# Designing a minibinder against a DUF739 family protein

The helical site on this DUF739 family protein posed a problem of mixed chemistry. Charged arginines and polar threonines lay beside a tyrosine ring and aliphatic side chains, so a binder had to cover greasy surface while leaving polar groups with partners.

Target sequence: MVQDMEFNYAQLRGFIIEHFGNIRNFSKFLGIGTTAVYERLGNKVPFTQREIDKVANQAIDRPLTADEVSALFFTHKVRKTV

Starting binder, 65 residues: SIEEVAKEVFEKYGYLEGEELDEKIEEVLEKYMGKAAMEHPEVFLEHYKKVKKLVLKEIKKKKNQ

Backbone model:
Amino acid sequence: MVQDMEFNYAQLRGFIIEHFGNIRNFSKFLGIGTTAVYERLGNKVPFTQREIDKVANQAIDRPLTADEVSALFFTHKVRKTV
Amino acid sequence: SIEEVAKEVFEKYGYLEGEELDEKIEEVLEKYMGKAAMEHPEVFLEHYKKVKKLVLKEIKKKKNQ
Repeated sequence: MVQDMEFNYAQLRGFIIEHFGNIRNFSKFLGIGTTAVYERLGNKVPFTQREIDKVANQAIDRPLTADEVSALFFTHKVRKTV
Repeated sequence: SIEEVAKEVFEKYGYLEGEELDEKIEEVLEKYMGKAAMEHPEVFLEHYKKVKKLVLKEIKKKKNQ
């Protein structure tokens, strides 16, 4: 059976630190609570299309490329030795 | 520890309510956890619930005095 379709948000976490500094600033940008962001990063609740679109088009001074969006939000978890 | 976080929140921010109090709980807990908060969001959420419960309990006790 295919593994659970959970996402690896390591790149998004780095992106948040680089461009927003912390989870609180990112949550304010998205218009959701800070705990709601933690729920998404923990794969308890998916990011919505609106939230992903907002990051893709508004987080920095240019639209993100499709490859960048894929890396941030659609990198699947794989089984790891560590 | 959870108790240390709750004590700090209550002592410094126990006069706040609602979303303002929730934000301070998050900030103080993030301070104590450091990088672990982002690396282990499920642990952050579990601790947040425990801290908030303790803080609200202490606020209620003070109002009943």

Initially, E26 and E27 on binder helix 2 formed salt bridges with target R24, and M38 on helix 3 rested against target R13, I17 and I23. Binder E30, A37, P41, F44 and L45 surrounded target Y38, while Y48 on helix 4 met target T35.

All structures and binding outcomes were computed, not measured. Each variant was made from, and compared with, the best design so far, called the baseline. Swaps always name binder residues.

## M38L and Y48F

Under M38L and Y48F, predicted affinity moved downward. L38 kept methionine's packing partners and added a backbone hydrogen bond to target R13, but F48 only grazed target T35. That weakened contact may have mattered, though neither swap was isolated.

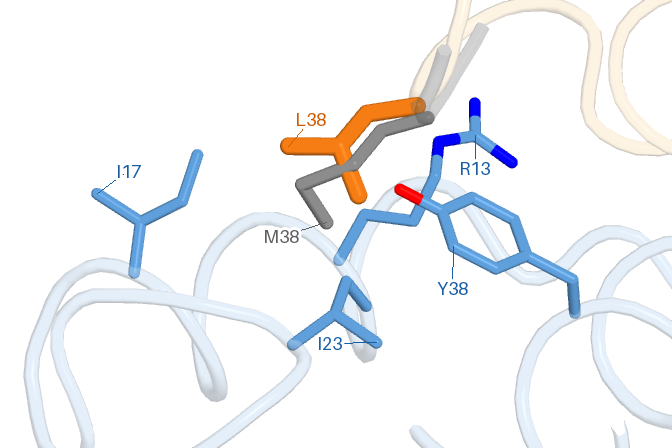
M38L beside target R13, I17 and I23, with the old side chain gray, the new one orange and target residues blue. The close-ups each come from a single predicted structure, whose polar contacts are dashed; the text counts only contacts that most of the models share.

## A37R, P41K and L45F

With A37R, P41K and L45F installed, the binder was predicted to be far inferior. All three original residues had touched target Y38, and the variant could not be placed reliably. Larger side chains, two of them charged, may have crowded that ring.

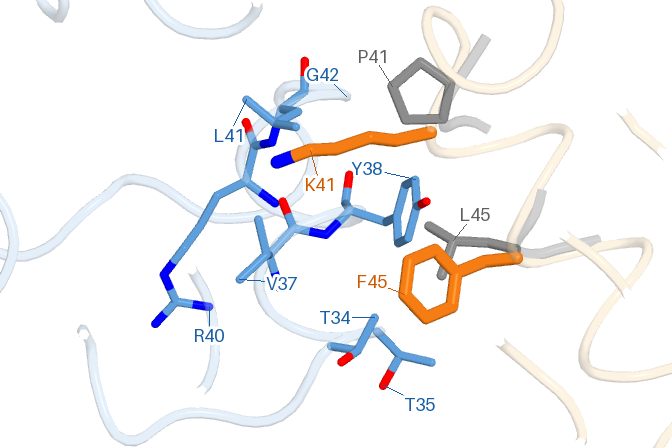
P41K and L45F overlaid on the earlier design's pose, near target Y38, L41 and G42.

## M38F and F44L

M38F with F44L left predicted affinity greatly diminished. No dependable complex emerged. A rigid ring may have fitted poorly against target I17 and I23, or leucine may have covered target Y38 less well than phenylalanine had.

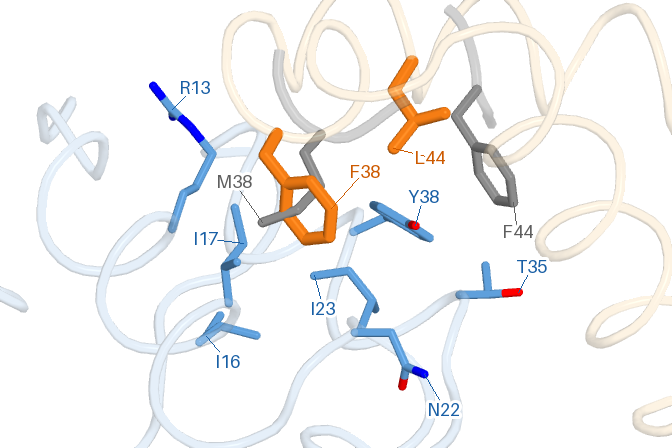
M38F and F44L with target I17, I23 and Y38.

## M38D and Y48K

Under M38D and Y48K, computed affinity fell steeply, and the binding geometry became uncertain. Both swaps put charges where neutral side chains had packed, against the target's isoleucines and T35 respectively, and burying those charges was probably costly.

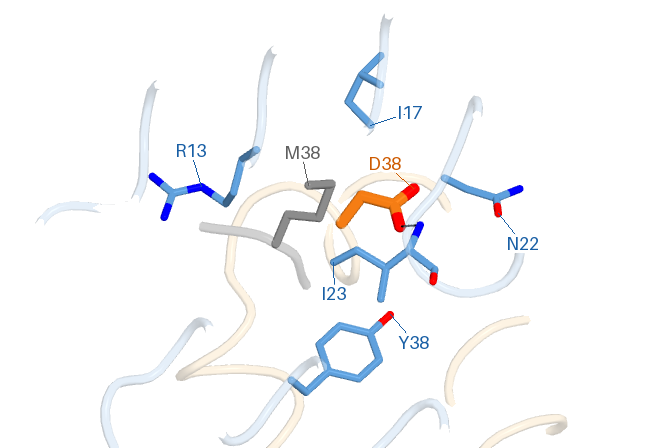
M38D with target R13, I17 and I23.

## M38L and L45V

With M38L and L45V installed, the binder was predicted to be superior and became the baseline. L38 again made its backbone hydrogen bond to target R13, and the smaller V45 preserved packing against target Y38 and E39. Since M38L had also appeared in a losing pair, the accompanying swap evidently mattered.

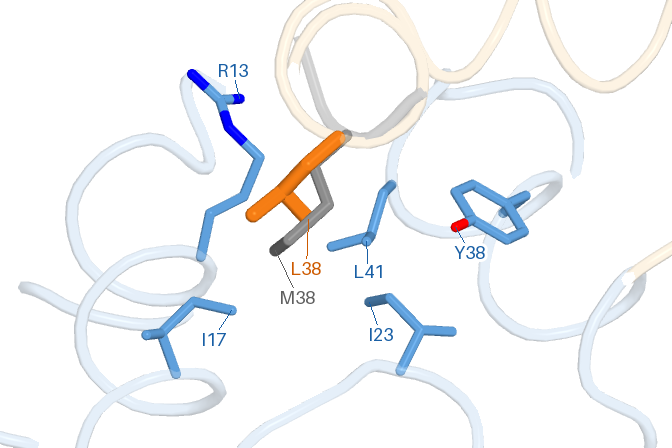
M38L with target R13, I17, I23 and L41.

## E26H, E42D and F44L

E26H, E42D and F44L left modelled affinity far below the baseline. H26 reached target Y38 but lost glutamate's hydrogen bond to the backbone of target T35. D42 still only brushed target G42, and L44 still met target Y38. Elsewhere, binder A37 lost its packing against target Y38, as did binder L38 against target R13, suggesting that helix 3 had shifted.

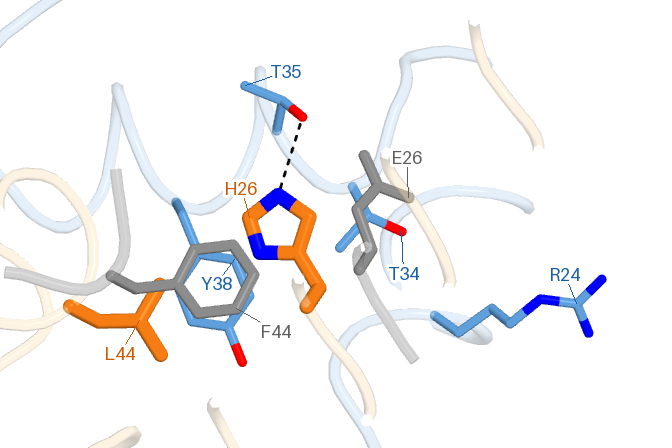
E26H and F44L with target T34, T35 and Y38.

## P41V and E42T

Under P41V and E42T, expected affinity dropped sharply, with no trustworthy placement. Binder P41, early in helix 4, had nestled against target Y38, L41 and G42, whereas E42 hardly reached the target. Losing proline's compact, rigid ring seemed the likelier cause.

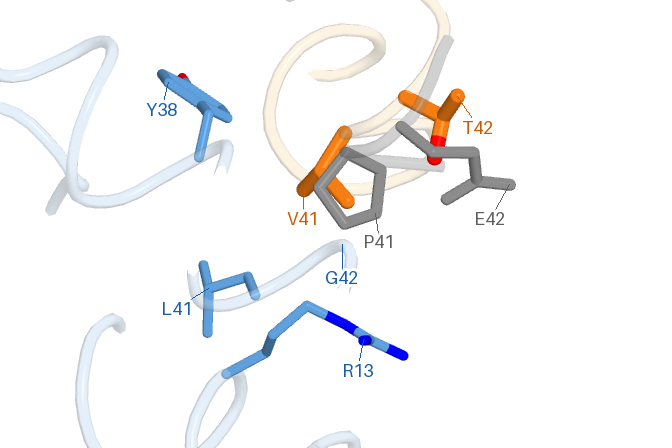
P41V and E42T with target Y38, L41 and G42.

## E20A and L38M

With E20A and L38M installed, the binder was predicted to be roughly equivalent, and the baseline stayed. Position 20 had no stable target contact, and methionine reproduced leucine's contacts, including the backbone hydrogen bond. This hinted that L45V had driven the earlier gain.

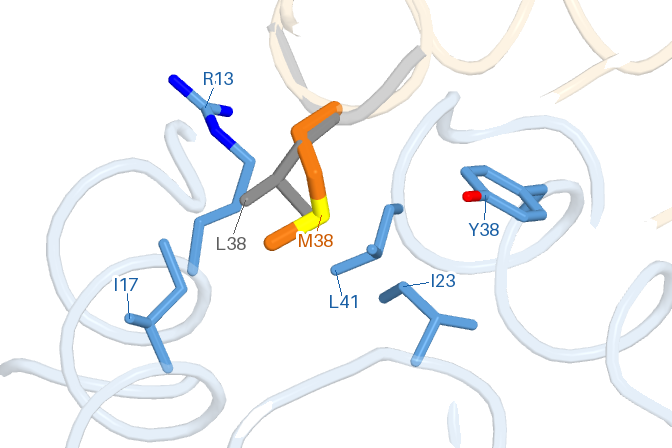
L38M with target R13, I17 and I23.

## E27D, A36E and H47N

E27D, A36E and H47N improved predicted affinity, and all three were carried forward. The shorter D27 kept the salt bridge to target R24, while positions 36 and 47 made no lasting target contact before or after. The contacts did not explain the gain.

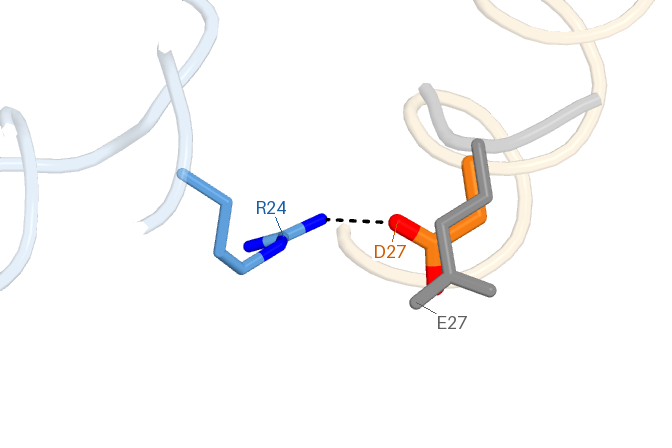
E27D with target R24.

## L38D and K60E

Under L38D and K60E, modelled affinity moved far downward, and no reliable complex was found. Binder K60 had lacked a steady target partner, so the more plausible cause was a carboxylate replacing leucine against target I17 and I23.

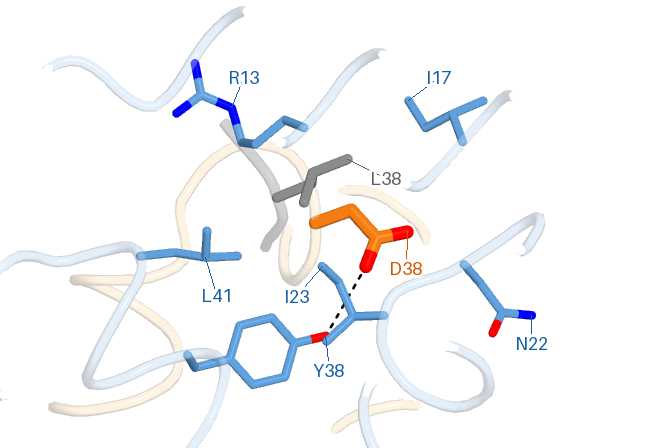
L38D with target R13, I17 and I23.

## D27T and L38Y

With D27T and L38Y installed, predicted binding was much poorer. T27 offered target R24 a hydrogen bond in place of a salt bridge, while the binder's new tyrosine still lay against target R13, I17 and I23, with a backbone hydrogen bond to that arginine. Lost charge pairing or added bulk could have been responsible.

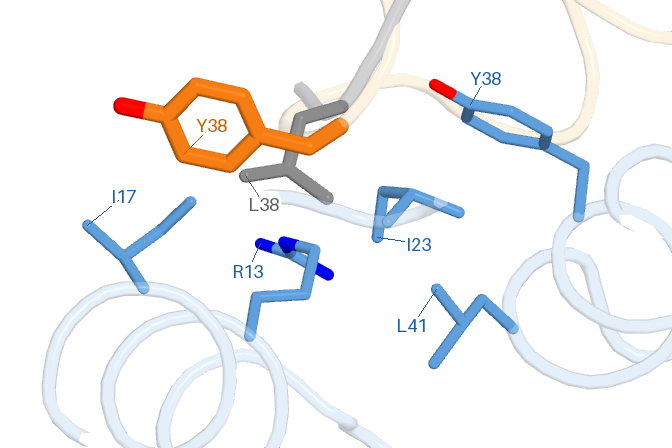
Binder L38Y with target R13, I17, I23 and Y38.

## E26V and E30M

E26V with E30M greatly diminished computed affinity and left the binder's position unresolved. E26 had paired with target R24 and hydrogen-bonded to target T35, while E30 had hydrogen-bonded to target Y38. Nonpolar replacements presumably could not stand in for these bonds.

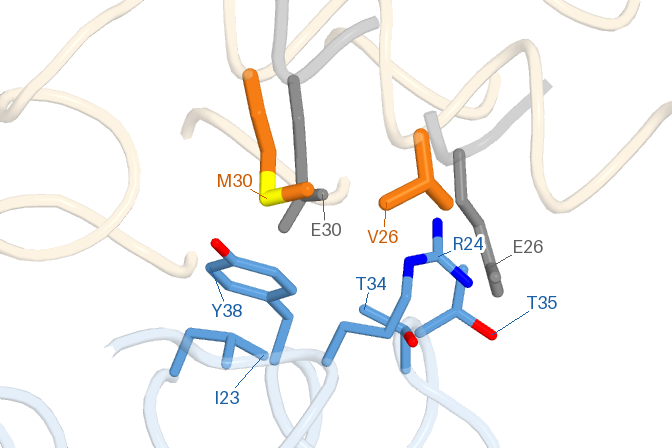
E26V and E30M with target R24, T35 and Y38.

## E26Y, E30W and V45F

Under E26Y, E30W and V45F, predicted affinity plunged, and no credible arrangement emerged. The same two carboxylates were lost, and three bulky aromatics may also have overfilled the space around target T35 and Y38.

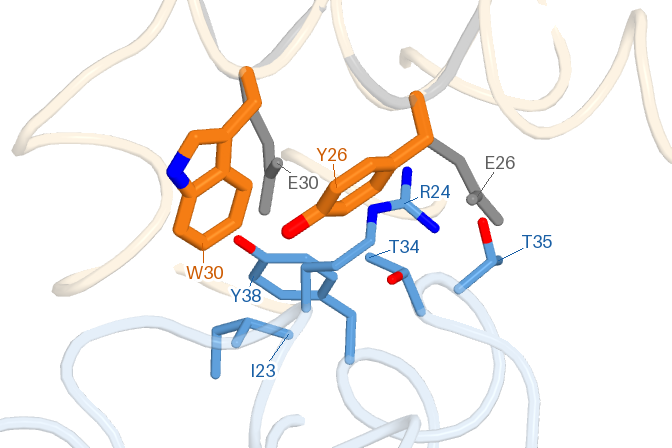
E26Y and E30W overlaid on the earlier design's pose, near target R24, T35 and Y38.

## D22V and Y48F

With D22V and Y48F installed, the design was a superior binder in the prediction and became the baseline. Position 22 on helix 2 had no persistent target contact, and F48 rested against target T35 as tyrosine had. Unlike in the first variant, phenylalanine held that contact, but the contacts gave no clear reason for an improvement.

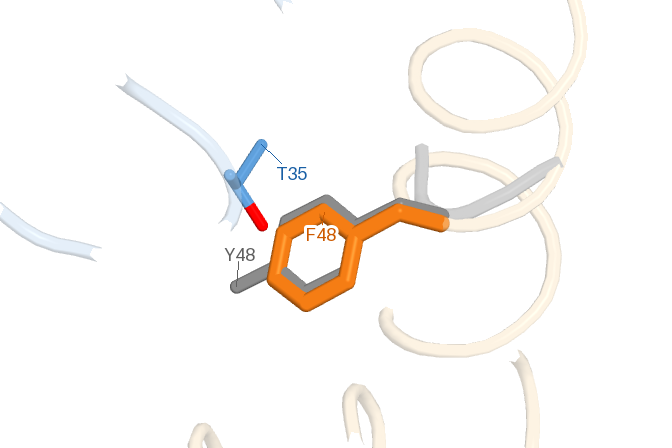
Y48F with target T35.

## E23Y and E26L

E23Y with E26L left expected affinity far below the baseline, without a well-defined complex. Both glutamates had engaged target R24, E23 through packing and a backbone hydrogen bond. Removing two negative charges there, along with E26's bonds to target T35, probably loosened helix 2 from the site.

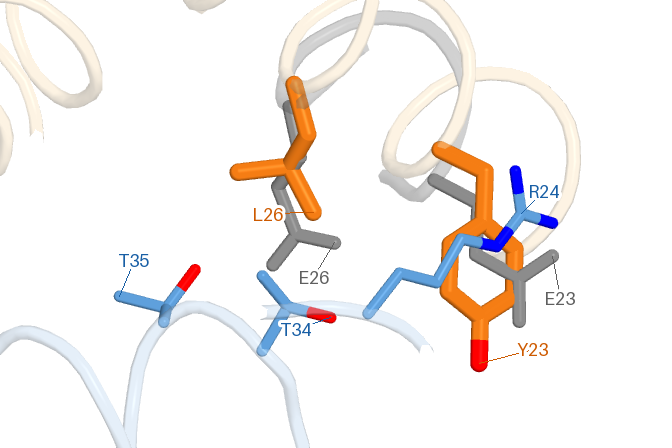
E23Y and E26L with target R24, T34 and T35.

## E26P and F44H

Under E26P and F44H, computed affinity fell a long way. P26 touched only target T34, giving up the bonds to target R24 and T35, and binder E23 stopped packing against that arginine. H44 still met target Y38, though with a more polar ring. Proline may also have distorted helix 2.

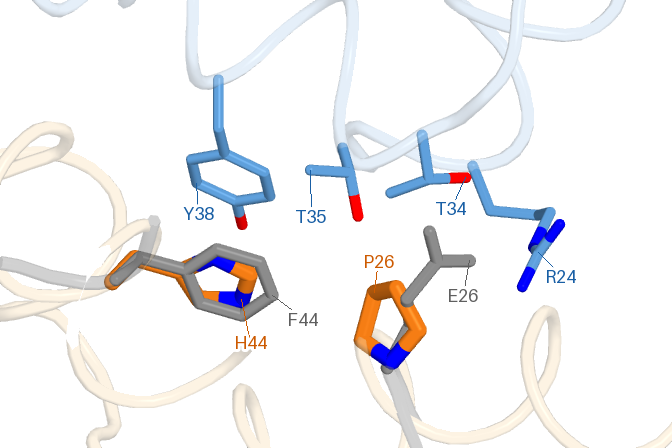
E26P and F44H with target R24, T34, T35 and Y38.

## E23D, A37I and P41M

With E23D, A37I and P41M installed, the binder was expected to be far inferior, and its placement was uncertain. Enlarging A37 and P41 may have spoiled their close fit around target Y38, although shortening E23 beside target R24 could have contributed.

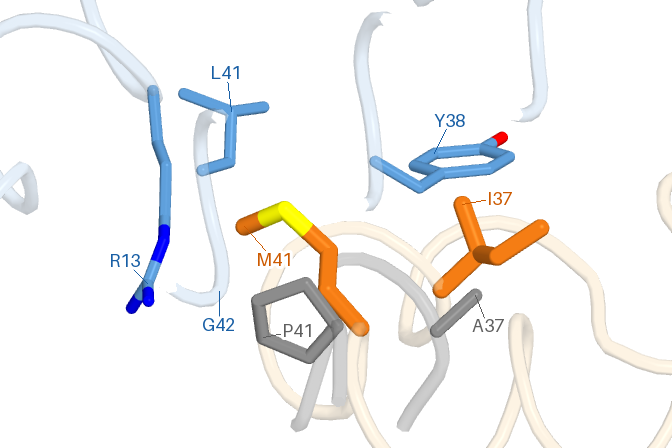
A37I and P41M with target Y38, L41 and G42.

## D27I and L38D

D27I with L38D sharply diminished predicted affinity. I27 touched target R24 without a salt bridge, and binder E23 lost its hold on that arginine. D38 kept the backbone hydrogen bond to target R13 but none of leucine's packing. Both polar and nonpolar anchors appeared to suffer.

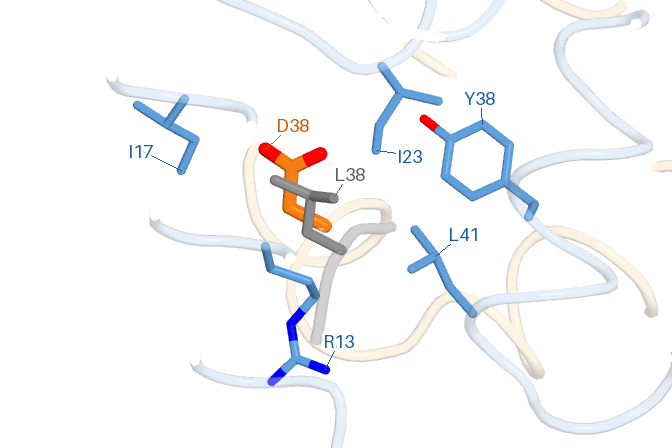
L38D with target R13, I17, I23 and L41.

## F44Y and F48Y

Under F44Y and F48Y, modelled affinity hardly moved, and the baseline stayed. Y44 kept its contact with target Y38 and also reached target T35, which binder Y48 still touched. The added hydroxyls seemed tolerated as a pair.

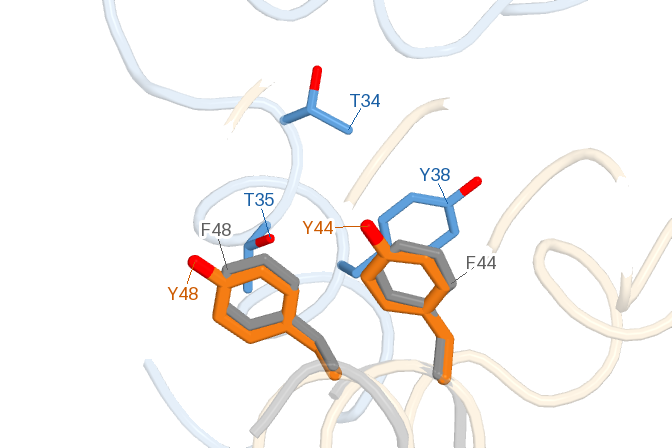
F44Y and F48Y with target T34, T35 and Y38.

## The final design

The best design came from the D22V and Y48F variant and also carried E27D, A36E, M38L, L45V and H47N. It was predicted to bind far better than the start, with a confidently modelled interface.

Final sequence: SIEEVAKEVFEKYGYLEGEELVEKIEDVLEKYMGKEALEHPEVFVENFKKVKKLVLKEIKKKKNQ

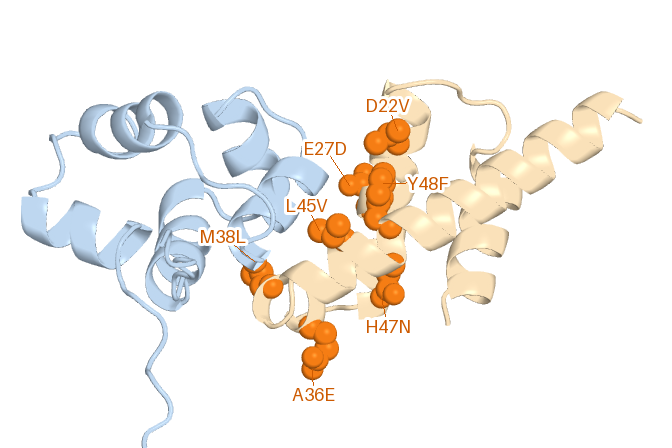
The final complex, with the target pale blue, the binder pale orange and side chains that differ from the start as orange spheres.

## What the target wanted from a binder

The predictions favored an acidic face on binder helix 2: E23, E26 and D27 around target R24, with E26 also hydrogen-bonding to target T35 and E30 to target Y38. Every variant that removed the acid at 26 or 27 fared far worse, though always alongside other swaps.

At binder position 38, they favored leucine or methionine against target R13, I17 and I23. Around target Y38, they favored compact A37, P41 and V45 with an aromatic ring at 44, while another ring at 48 covered target T35. Phenylalanine or tyrosine served at those two positions.

The changes to avoid, as inferred from combined swaps, were stripping helix 2 of its interface acids, placing aspartate or an aromatic at binder position 38, replacing P41, and adding bulk at 37 or 45.